# Tuning a helical minibinder against a Pedobacter response regulator receiver

The target is a response regulator receiver from Pedobacter.

Target sequence: MGKEVFILEDDKDIGFILNHVLFEHGYQVSVYENLSDIRQGLDDHLPDLLLMDVRLPDGNGLDLCAELKSAEGDSLPILMMSADLDVHLNSICVADEFIAKPFDLNVILGKIEFHLRKAG

Starting binder: DEESEEAEEEALDRRIFLVLRRIIKKIHKYAKKIAKAAKNGDDDDGKEKIAKYRERLVQILQMFLTVIKEYIERRRRRRRRQ

Predicted starting complex, target first:
């Protein structure tokens, strides 16, 4: 159960809370605040799952999602957090899940557990 | 062993307390920003700022509810052991 989760979230307080909650549920967690930093982390090693914002101060998380899916396929679950409430347009994302903002932490925990058990 | 379990529970309580303090501070921050934006008028810039801070406040409040529920549940389990 020592699965590793990378979190890409630019709000330090939201990231801290996500880190705490996932750590309490048995995950190893790394929190990145922008695309530049998480790209460096991904160069070092891949996590078991990626939880990622769509909007970052230095770009669009959907671009990174597309890159990772092209390189890793289904071996890396990617969950996207989006403030876009237009569900029809959200279906064009290649991510494994869409999570609407504002999100429920229990929903995130359930989706992480589901995708980690499916992958492994 | 009892001593190891008690130490782990105290560490968890400290982490939860720190999380709750950050949530409370964030609630105050966004509430103040909303009040300031509303006081400066309701032009398009003010409305956009209010919508942004309101979204963040709703997110933080939902997180607060989850953390509080988990803390209360942990306290109830401890009473069974005492």
């Amino acid at each position: 159960m020592g699965k590793e989760v990378f979190i890409l979230e630019d709000d330090k307080d939201i990231g801290f809370i996500l880190n705490h909650v996932l750590f309490e549920h048995g995950y190893q967690v790394s929190v990145y605040e922008n695309l530049s930093d998480i790209r460096q982390g991904l160069d070092d090693h891949l996590p078991d799952l990626l939880l990622m914002d769509v909007r970052l101060p230095d770009g669009n998380g959907l671009d990174l999602c597309a890159e990772l899916k092209s390189a890793e396929g289904d071996s890396l679950p990617i969950l996207m957090m989006s403030a876009d409430l237009d569900v029809h347009l959200n279906s064009i994302c290649v991510a494994d899940e869409f999570i609407a903002k504002p999100f429920d932490l229990n929903v995130i925990l359930g989706k992480i557990e589901f995708h980690l058990r499916k992958a492994g | 062993d009892e001593e190891s379990e008690e130490a782990e529970e105290e560490a968890l309580d400290r982490r939860i307390f720190l999380v709750l303090r950050r949530i409370i501070k964030k609630i105050h921050k966004y509430a103040k920003k909303i009040a300031k934006a509303a006081k400066n008028g309701d032009d398009d810039d003010g409305k956009e700022k209010i919508a942004k801070y309101r979204e963040r406040l709703v997110q933080i409040l939902q997180m607060f509810l989850t953390v509080i529920k988990e803390y209360i549940e942990r306290r109830r389990r401890r009473r069974r052991r005492q």

All structures and binding effects described here come from computational predictions, not measurements.

## Contacts from the two binder helices

Trial 1 paired R22K with V67A. In the binder's first helix, Arg22 formed a salt bridge with target Asp13 and lay against Phe16; in the second, Val67 grazed target Ile17 and Val21. With both mutations applied, predicted binding was reduced, and the starting design remained the running best. No reliable pose emerged, though the shorter side chains may have given up useful reach.

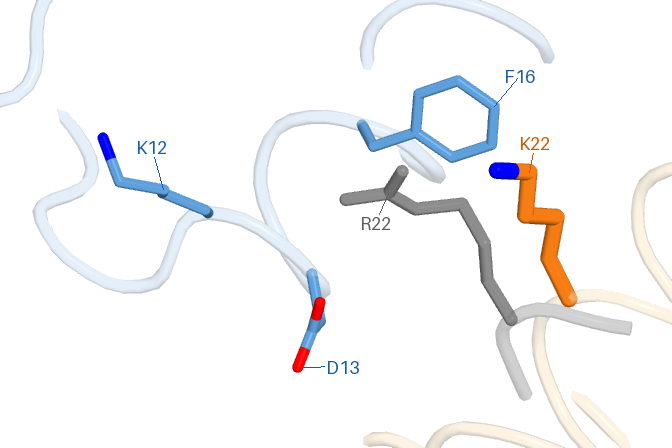
R22K beside target Lys12, Asp13 and Phe16, with the old side chain gray, the new one orange and target residues blue. These views use one predicted model apiece and draw its polar contacts as dashes; a bond that most other predictions lack is treated as absent in the text.

Trial 2 combined K26H, Q59L and M63I. Binder Lys26 formed salt bridges with target Asp11 and Asp13, while Gln59 packed against target Pro102 and Phe103 and hydrogen-bonded to the latter's backbone. Met63 nestled among target Ile14, Ile17, Leu18, Phe103 and Leu105. If tested, this variant should come out far behind the running best. Its placement was uncertain, but leucine's side chain cannot hydrogen-bond, and branched isoleucine may fit poorly where flexible methionine sat.

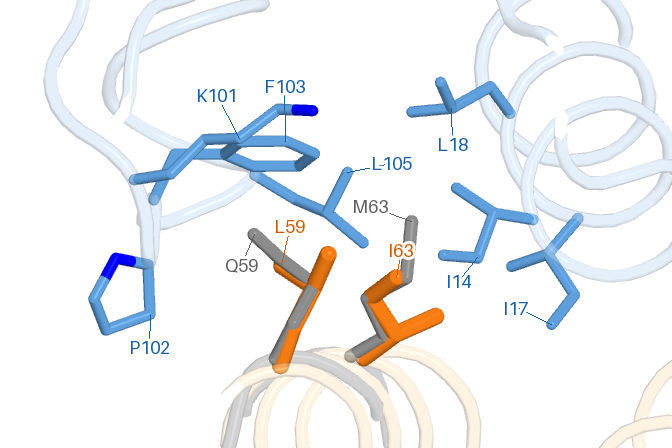
M63I and Q59L with target Ile14, Ile17, Leu18, Pro102, Phe103 and Leu105.

Trial 3 made R22Q, at the salt bridge to target Asp13, and E70Y, where the binder's second helix brushed target His25 and Asn106. With these included, the binder was expected to underperform the running best. No dependable complex was found, so neither the lost positive charge nor the added ring could be singled out.

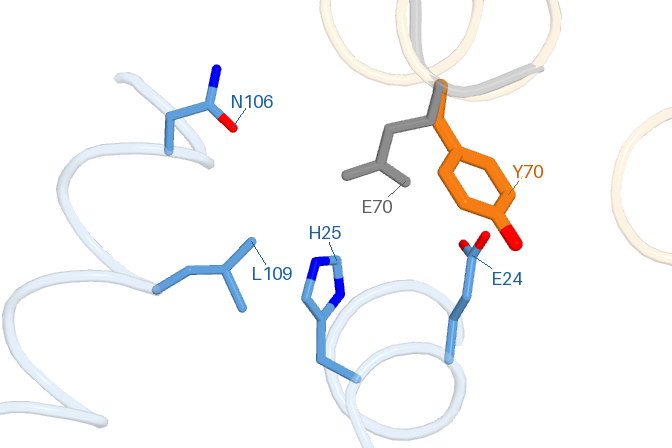
E70Y overlaid on the earlier design's pose, near target Glu24, His25 and Asn106.

## Around target His20 and the 101–103 loop

Trial 4 introduced R15E, I16E and R56Y. Binder Arg15 rested on target His20 and Phe23, Ile16 skimmed His20, and Arg56 formed a salt bridge with target Asp11. The predicted outcome was a complex of about unchanged stability, and the mutations were not kept. Glu15 only grazed target His20, while Glu16 packed against it. Tyr56 hydrogen-bonded to target Asp11 and leaned on it and Ile14, but binder Tyr30 lost its own bond to Asp11. Gains and losses may have canceled.

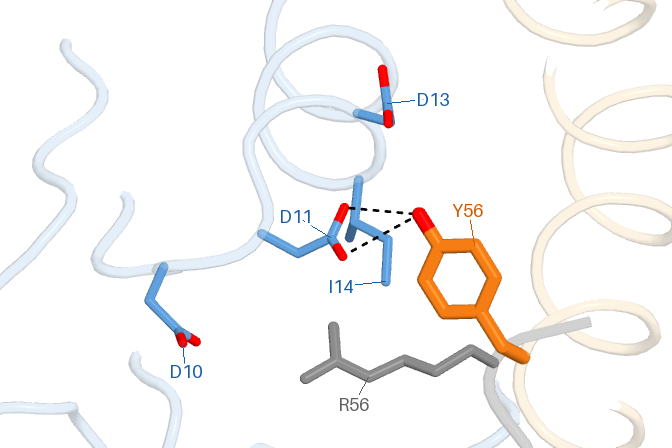
R56Y with target Asp10, Asp11, Asp13 and Ile14.

Trial 5 made V58T alone, where the binder's second helix sat against target Pro102. With it applied, binding was presumably maintained, leaving the running best in place. Threonine made the same contact, probably because it closely matches valine in shape.

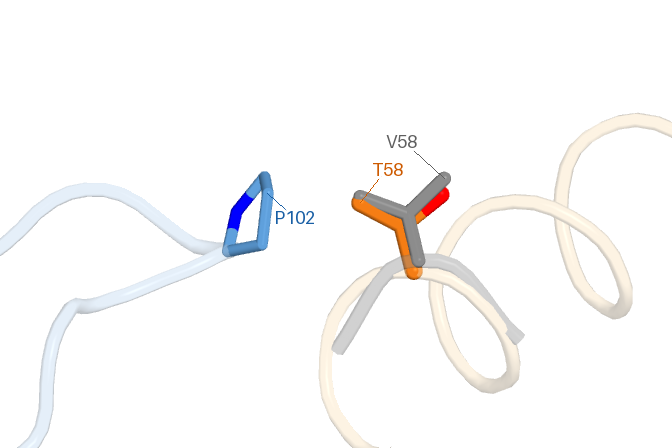
V58T next to target Pro102.

Trial 6 brought together R15E, R22Y and M63Y, altering the binder's contacts with target His20 and Phe23, with Asp13 and Phe16, and with the hydrophobic patch around Ile17, respectively. This combination should come out behind the running best. It yielded no trustworthy pose. Since R15E had been tolerated in trial 4, suspicion fell on the tyrosines; a rigid ring at 63 could crowd the patch.

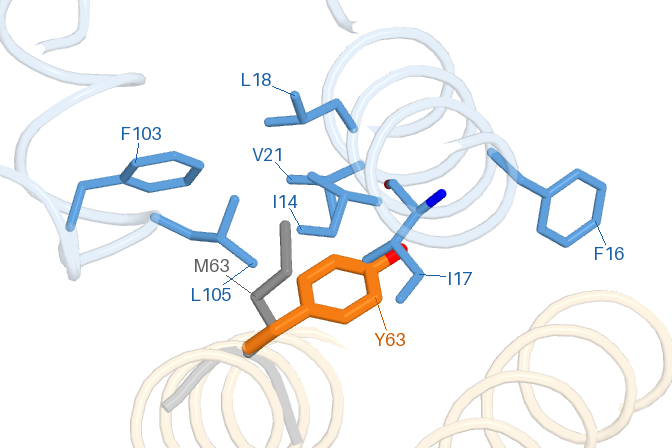
M63Y overlaid on the earlier design's pose, among target Ile14, Ile17, Leu18, Phe103 and Leu105.

Trial 7 coupled E55S with Q59D. Binder Glu55 lightly touched target Ala83 and Lys101, and Gln59 bonded to the backbone of target Phe103. As long as both were included, the binder was predicted to trail the running best. The pose was unresolved, but aspartate is shorter than glutamine and lacks its hydrogen-bond donor, so it may have been unable to engage that backbone.

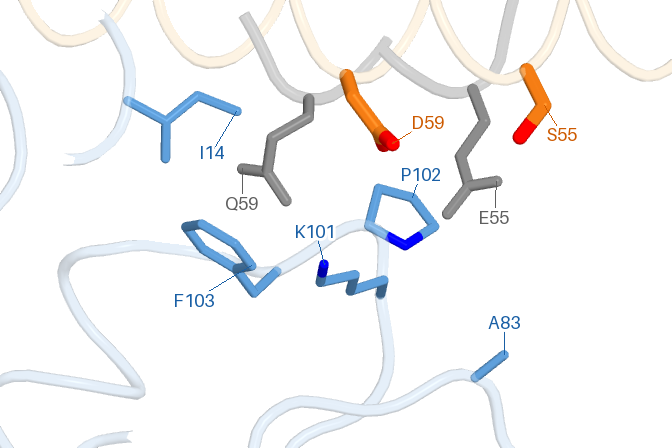
Q59D and E55S near target Ala83, Lys101, Pro102 and Phe103.

Trial 8 made V19L and Q59M. Binder Val19 fitted against target Phe16, Ile17 and His20, while Gln59 held the target loop at Pro102 and Phe103. The computed effect was to destabilize the complex, with no credible pose. Methionine has roughly glutamine's length without its amide, and leucine may have been too bulky at 19; either could have been responsible.

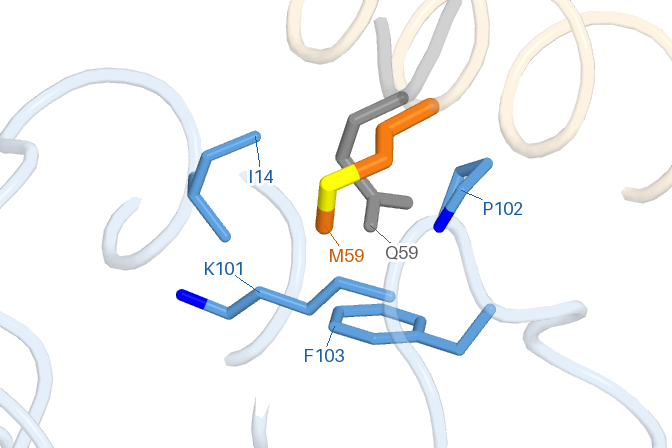
Q59M with target Ile14, Lys101, Pro102 and Phe103.

Trial 9 joined E55R, at the binder's light contact with target Ala83 and Lys101, to V58T, beside target Pro102. With the pair applied, predicted binding held about level, and neither was adopted. Thr58 still packed against target Pro102, and Arg55 grazed all three target residues, while binder Arg56 lost its salt bridge to target Asp11. Tolerance of a charge reversal suggested that position 55 contributed little.

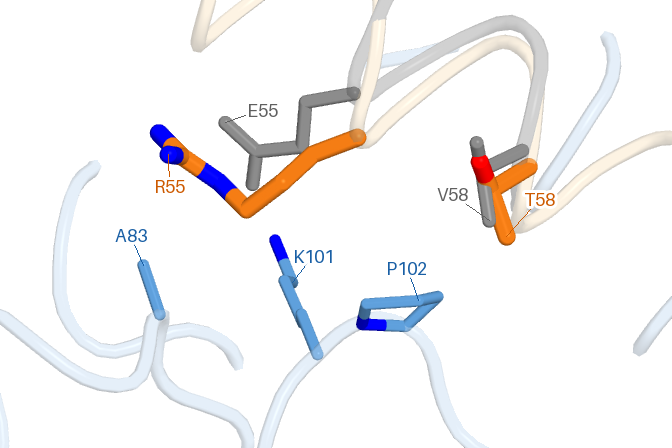
E55R and V58T beside target Ala83, Lys101 and Pro102.

Trial 10 tried R15P and I60V. Binder Arg15 lay on target His20 and Phe23, and Ile60 on target Ile17. If tested, the variant should finish level with the running best, which it did not replace. Pro15 merely brushed target His20 and Val60 brushed Ile14, but binder Gln62 gained packing and a hydrogen bond with target Asp104. That may have offset the thinner contacts and proline's usual cost to a helix.

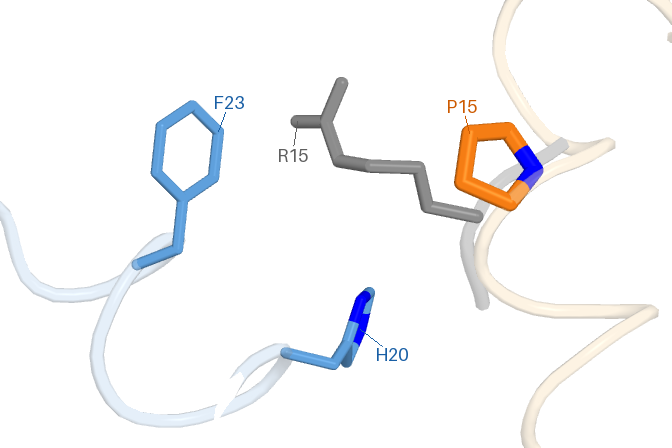
R15P near target His20 and Phe23.

## The target's Asp13 region and hydrophobic patch

Trial 11 made L12K and K26R in the binder's first helix. Leu12 packed against target Glu24, and Lys26 paired with target Asp11 and Asp13. With both included, the binder was predicted to outbind the running best, and this variant took its place. Lys12 only skimmed target Glu24, Arg26 kept the packing and salt bridge with Asp13 alone, and binder Gln59 gained contact with target Ile14. These shifts did not clearly explain the gain.

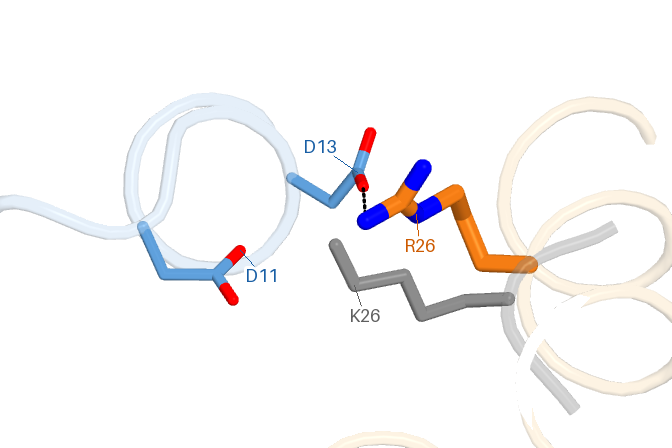
K26R with target Asp11 and Asp13.

Trial 12 combined I60L and M63A. Binder Ile60 now only grazed target Ile14, while Met63 still filled the patch lined by target Ile14, Ile17, Leu18, Phe103 and Leu105. The modelled outcome was a less stable complex. No firm pose was obtained, but alanine would probably leave much of that patch uncovered.

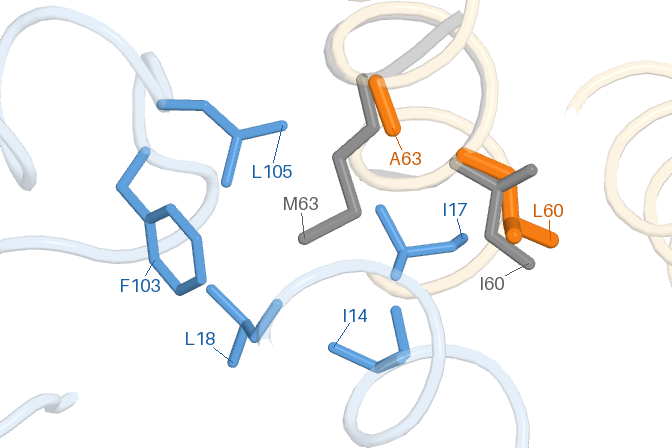
M63A and I60L with target Ile14, Ile17, Leu18, Phe103 and Leu105.

Trial 13 introduced Q59R and Q62R. Binder Gln59 touched target Ile14, Pro102 and Phe103 and retained its backbone bond; Gln62 skimmed target Pro102, Phe103 and Asp104. With these applied, binding was presumably weakened. The binder could not be placed reliably, perhaps because a long, charged arginine did not fit the space at 59.

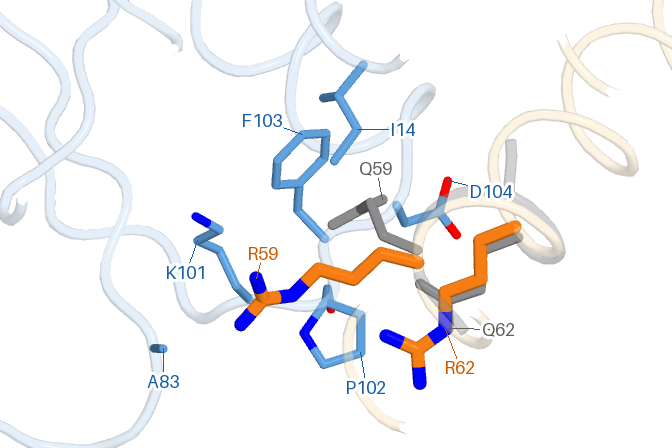
Q59R and Q62R overlaid on the earlier design's pose, near target Pro102, Phe103 and Asp104.

Trial 14 paired K12N, at the binder's faint contact with target Glu24, with Q59M, at its bond to the backbone of target Phe103. This variant should fall far behind the running best. It gave no convincing pose. Losing the amide at 59 was again a plausible cause, although K12N may have contributed.

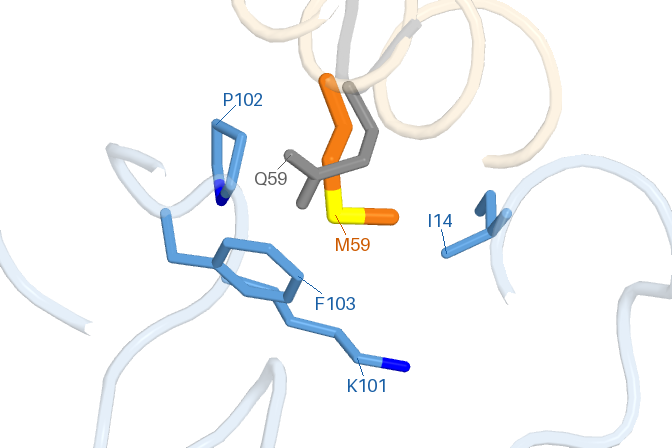
Q59M beside target Ile14, Lys101, Pro102 and Phe103.

Trial 15 made R26F alone. Binder Arg26 lay against target Asp13 and formed a salt bridge with it. Carrying this mutation, the binder was expected to outbind the running best by a wide margin, and it became the new running best. Phe26 packed against target Asp13, Phe16 and Ile17. Binder Lys29 formed a salt bridge with target Asp13 as Arg22 lost its own, while binder Lys12 and Ile60 settled against target Glu24 and Ile17, respectively. The ring probably buried hydrophobic surface that the charged residues had left unused, while the aspartate still found a partner.

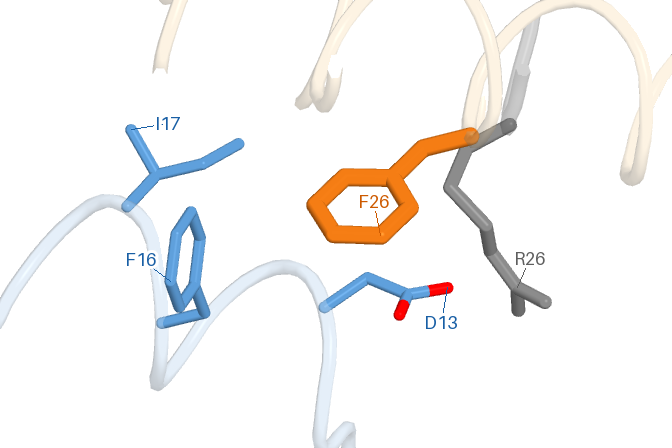
R26F with target Asp13, Phe16 and Ile17.

## Along the target's Asp13–His25 stretch and nearby loop

Trial 16 tried I16V and V58I. Binder Ile16 grazed target His20, and Val58 rested on target Pro102. The predicted effect was to destabilize the complex. Both replacements kept those contacts; binder Glu70 gained a hydrogen bond to target His25, and Lys12 lost its packing on target Glu24. The contacts offered no clear explanation.

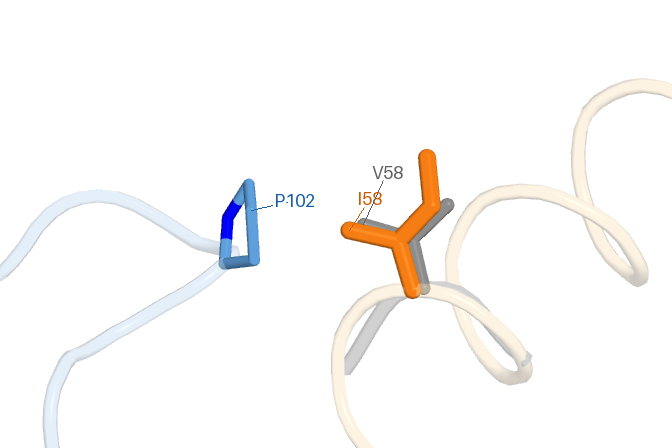
V58I next to target Pro102.

Trial 17 made F26M and R77A. Binder Phe26 covered target Asp13, Phe16 and Ile17, whereas Arg77, late in the second helix, had no consistent contact. With both applied, predicted binding was reduced. Met26 reached target Asp13 and Ile17 but missed Phe16, and binder Lys12 and Ile60 lost their packing on target Glu24 and Ile14, respectively. Ala77 also lacked a steady contact, making loss of the aromatic ring the likelier cause.

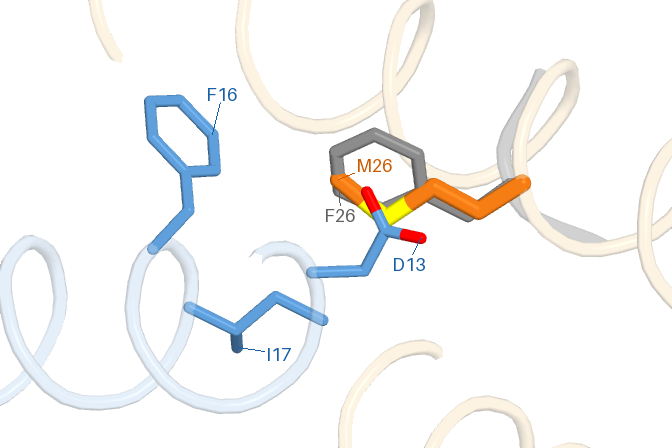
F26M with target Asp13, Phe16 and Ile17.

Trial 18 combined K12R and V19K. Binder Lys12 lay against target Glu24, and Val19 against target Phe16 and His20. If tested, the pair should come out far behind the running best. Arg12 only brushed target Glu24, while Lys19 kept valine's partners. Holding a charge against those rings may have been costly, since lysine prefers to stay surrounded by water.

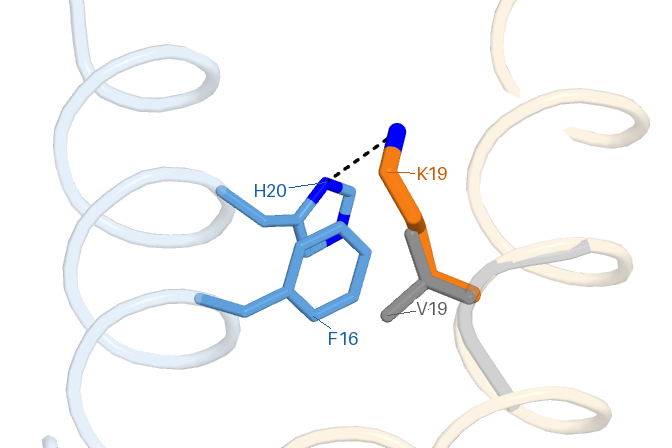
V19K against target Phe16 and His20.

Trial 19 introduced I16L, T66Q and V67L. Binder Ile16 skimmed target His20, Thr66 packed against target Leu105, and Val67 lightly touched target Val21 and Leu105. With all three included, the binder was predicted to outperform the running best, and they were kept. Leu16 still only skimmed target His20. Gln66 added a hydrogen bond to the backbone of target Leu105, and Leu67 packed against Val21 and Leu105. The longer reach at 66 and 67 probably outweighed the packing lost by binder Lys12 on target Glu24 and Met63 on target Leu18, though no mutation was isolated.

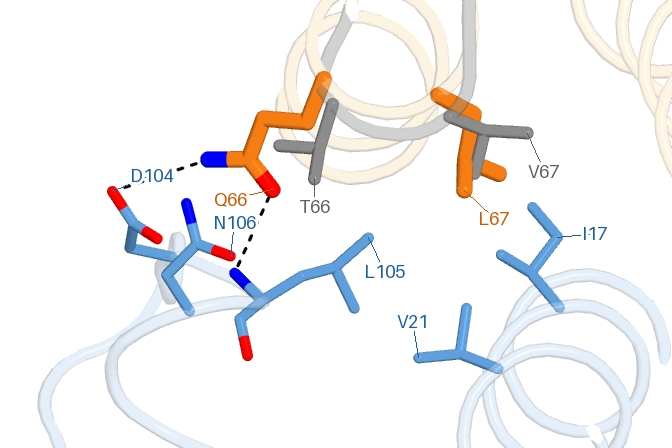
T66Q and V67L near target Ile17, Val21, Asp104, Leu105 and Asn106.

## What this target wants from a binder

The best design carried L12K, I16L, K26F (by way of arginine), T66Q and V67L. It was predicted to bind far better than the starting design, with a confidently modelled interface.

Final binder: DEESEEAEEEAKDRRLFLVLRRIIKFIHKYAKKIAKAAKNGDDDDGKEKIAKYRERLVQILQMFLQLIKEYIERRRRRRRRQ

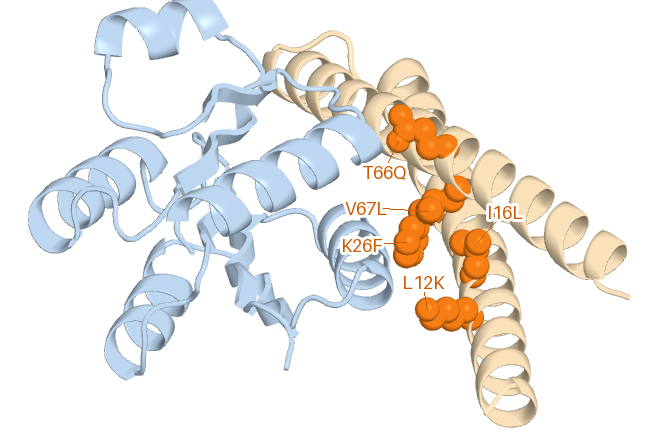
The whole final complex, with the target pale blue, the binder pale orange and side chains that differ from the start as orange spheres.

The predictions favored hydrophobic cover over target Ile14, Phe16, Ile17, Val21, Phe103 and Leu105. The clearest evidence was for an aromatic ring at binder position 26, supported by compact Val19, Ile23 and Ile60, flexible Met63 and the longer Leu67.

They also favored polar partners around that core. Binder Gln59 and Gln62 bonded to the backbone of target Phe103, and Gln66 to that of Leu105. Binder Lys29, Tyr30 and Arg56 served the target's acidic cluster of Asp10, Asp11 and Asp13. Binder Arg15 and Glu55 formed salt bridges with target Glu24 and Lys101, although both positions had tolerated substitution earlier, as had Val58 with threonine.

The predictions argued against replacing binder Gln59, Met63 or Arg22, putting leucine or lysine at 19, or giving up the ring at 26. Apart from the gain on introducing Phe26, these lessons rested on combined mutations, so they are best treated as cautions.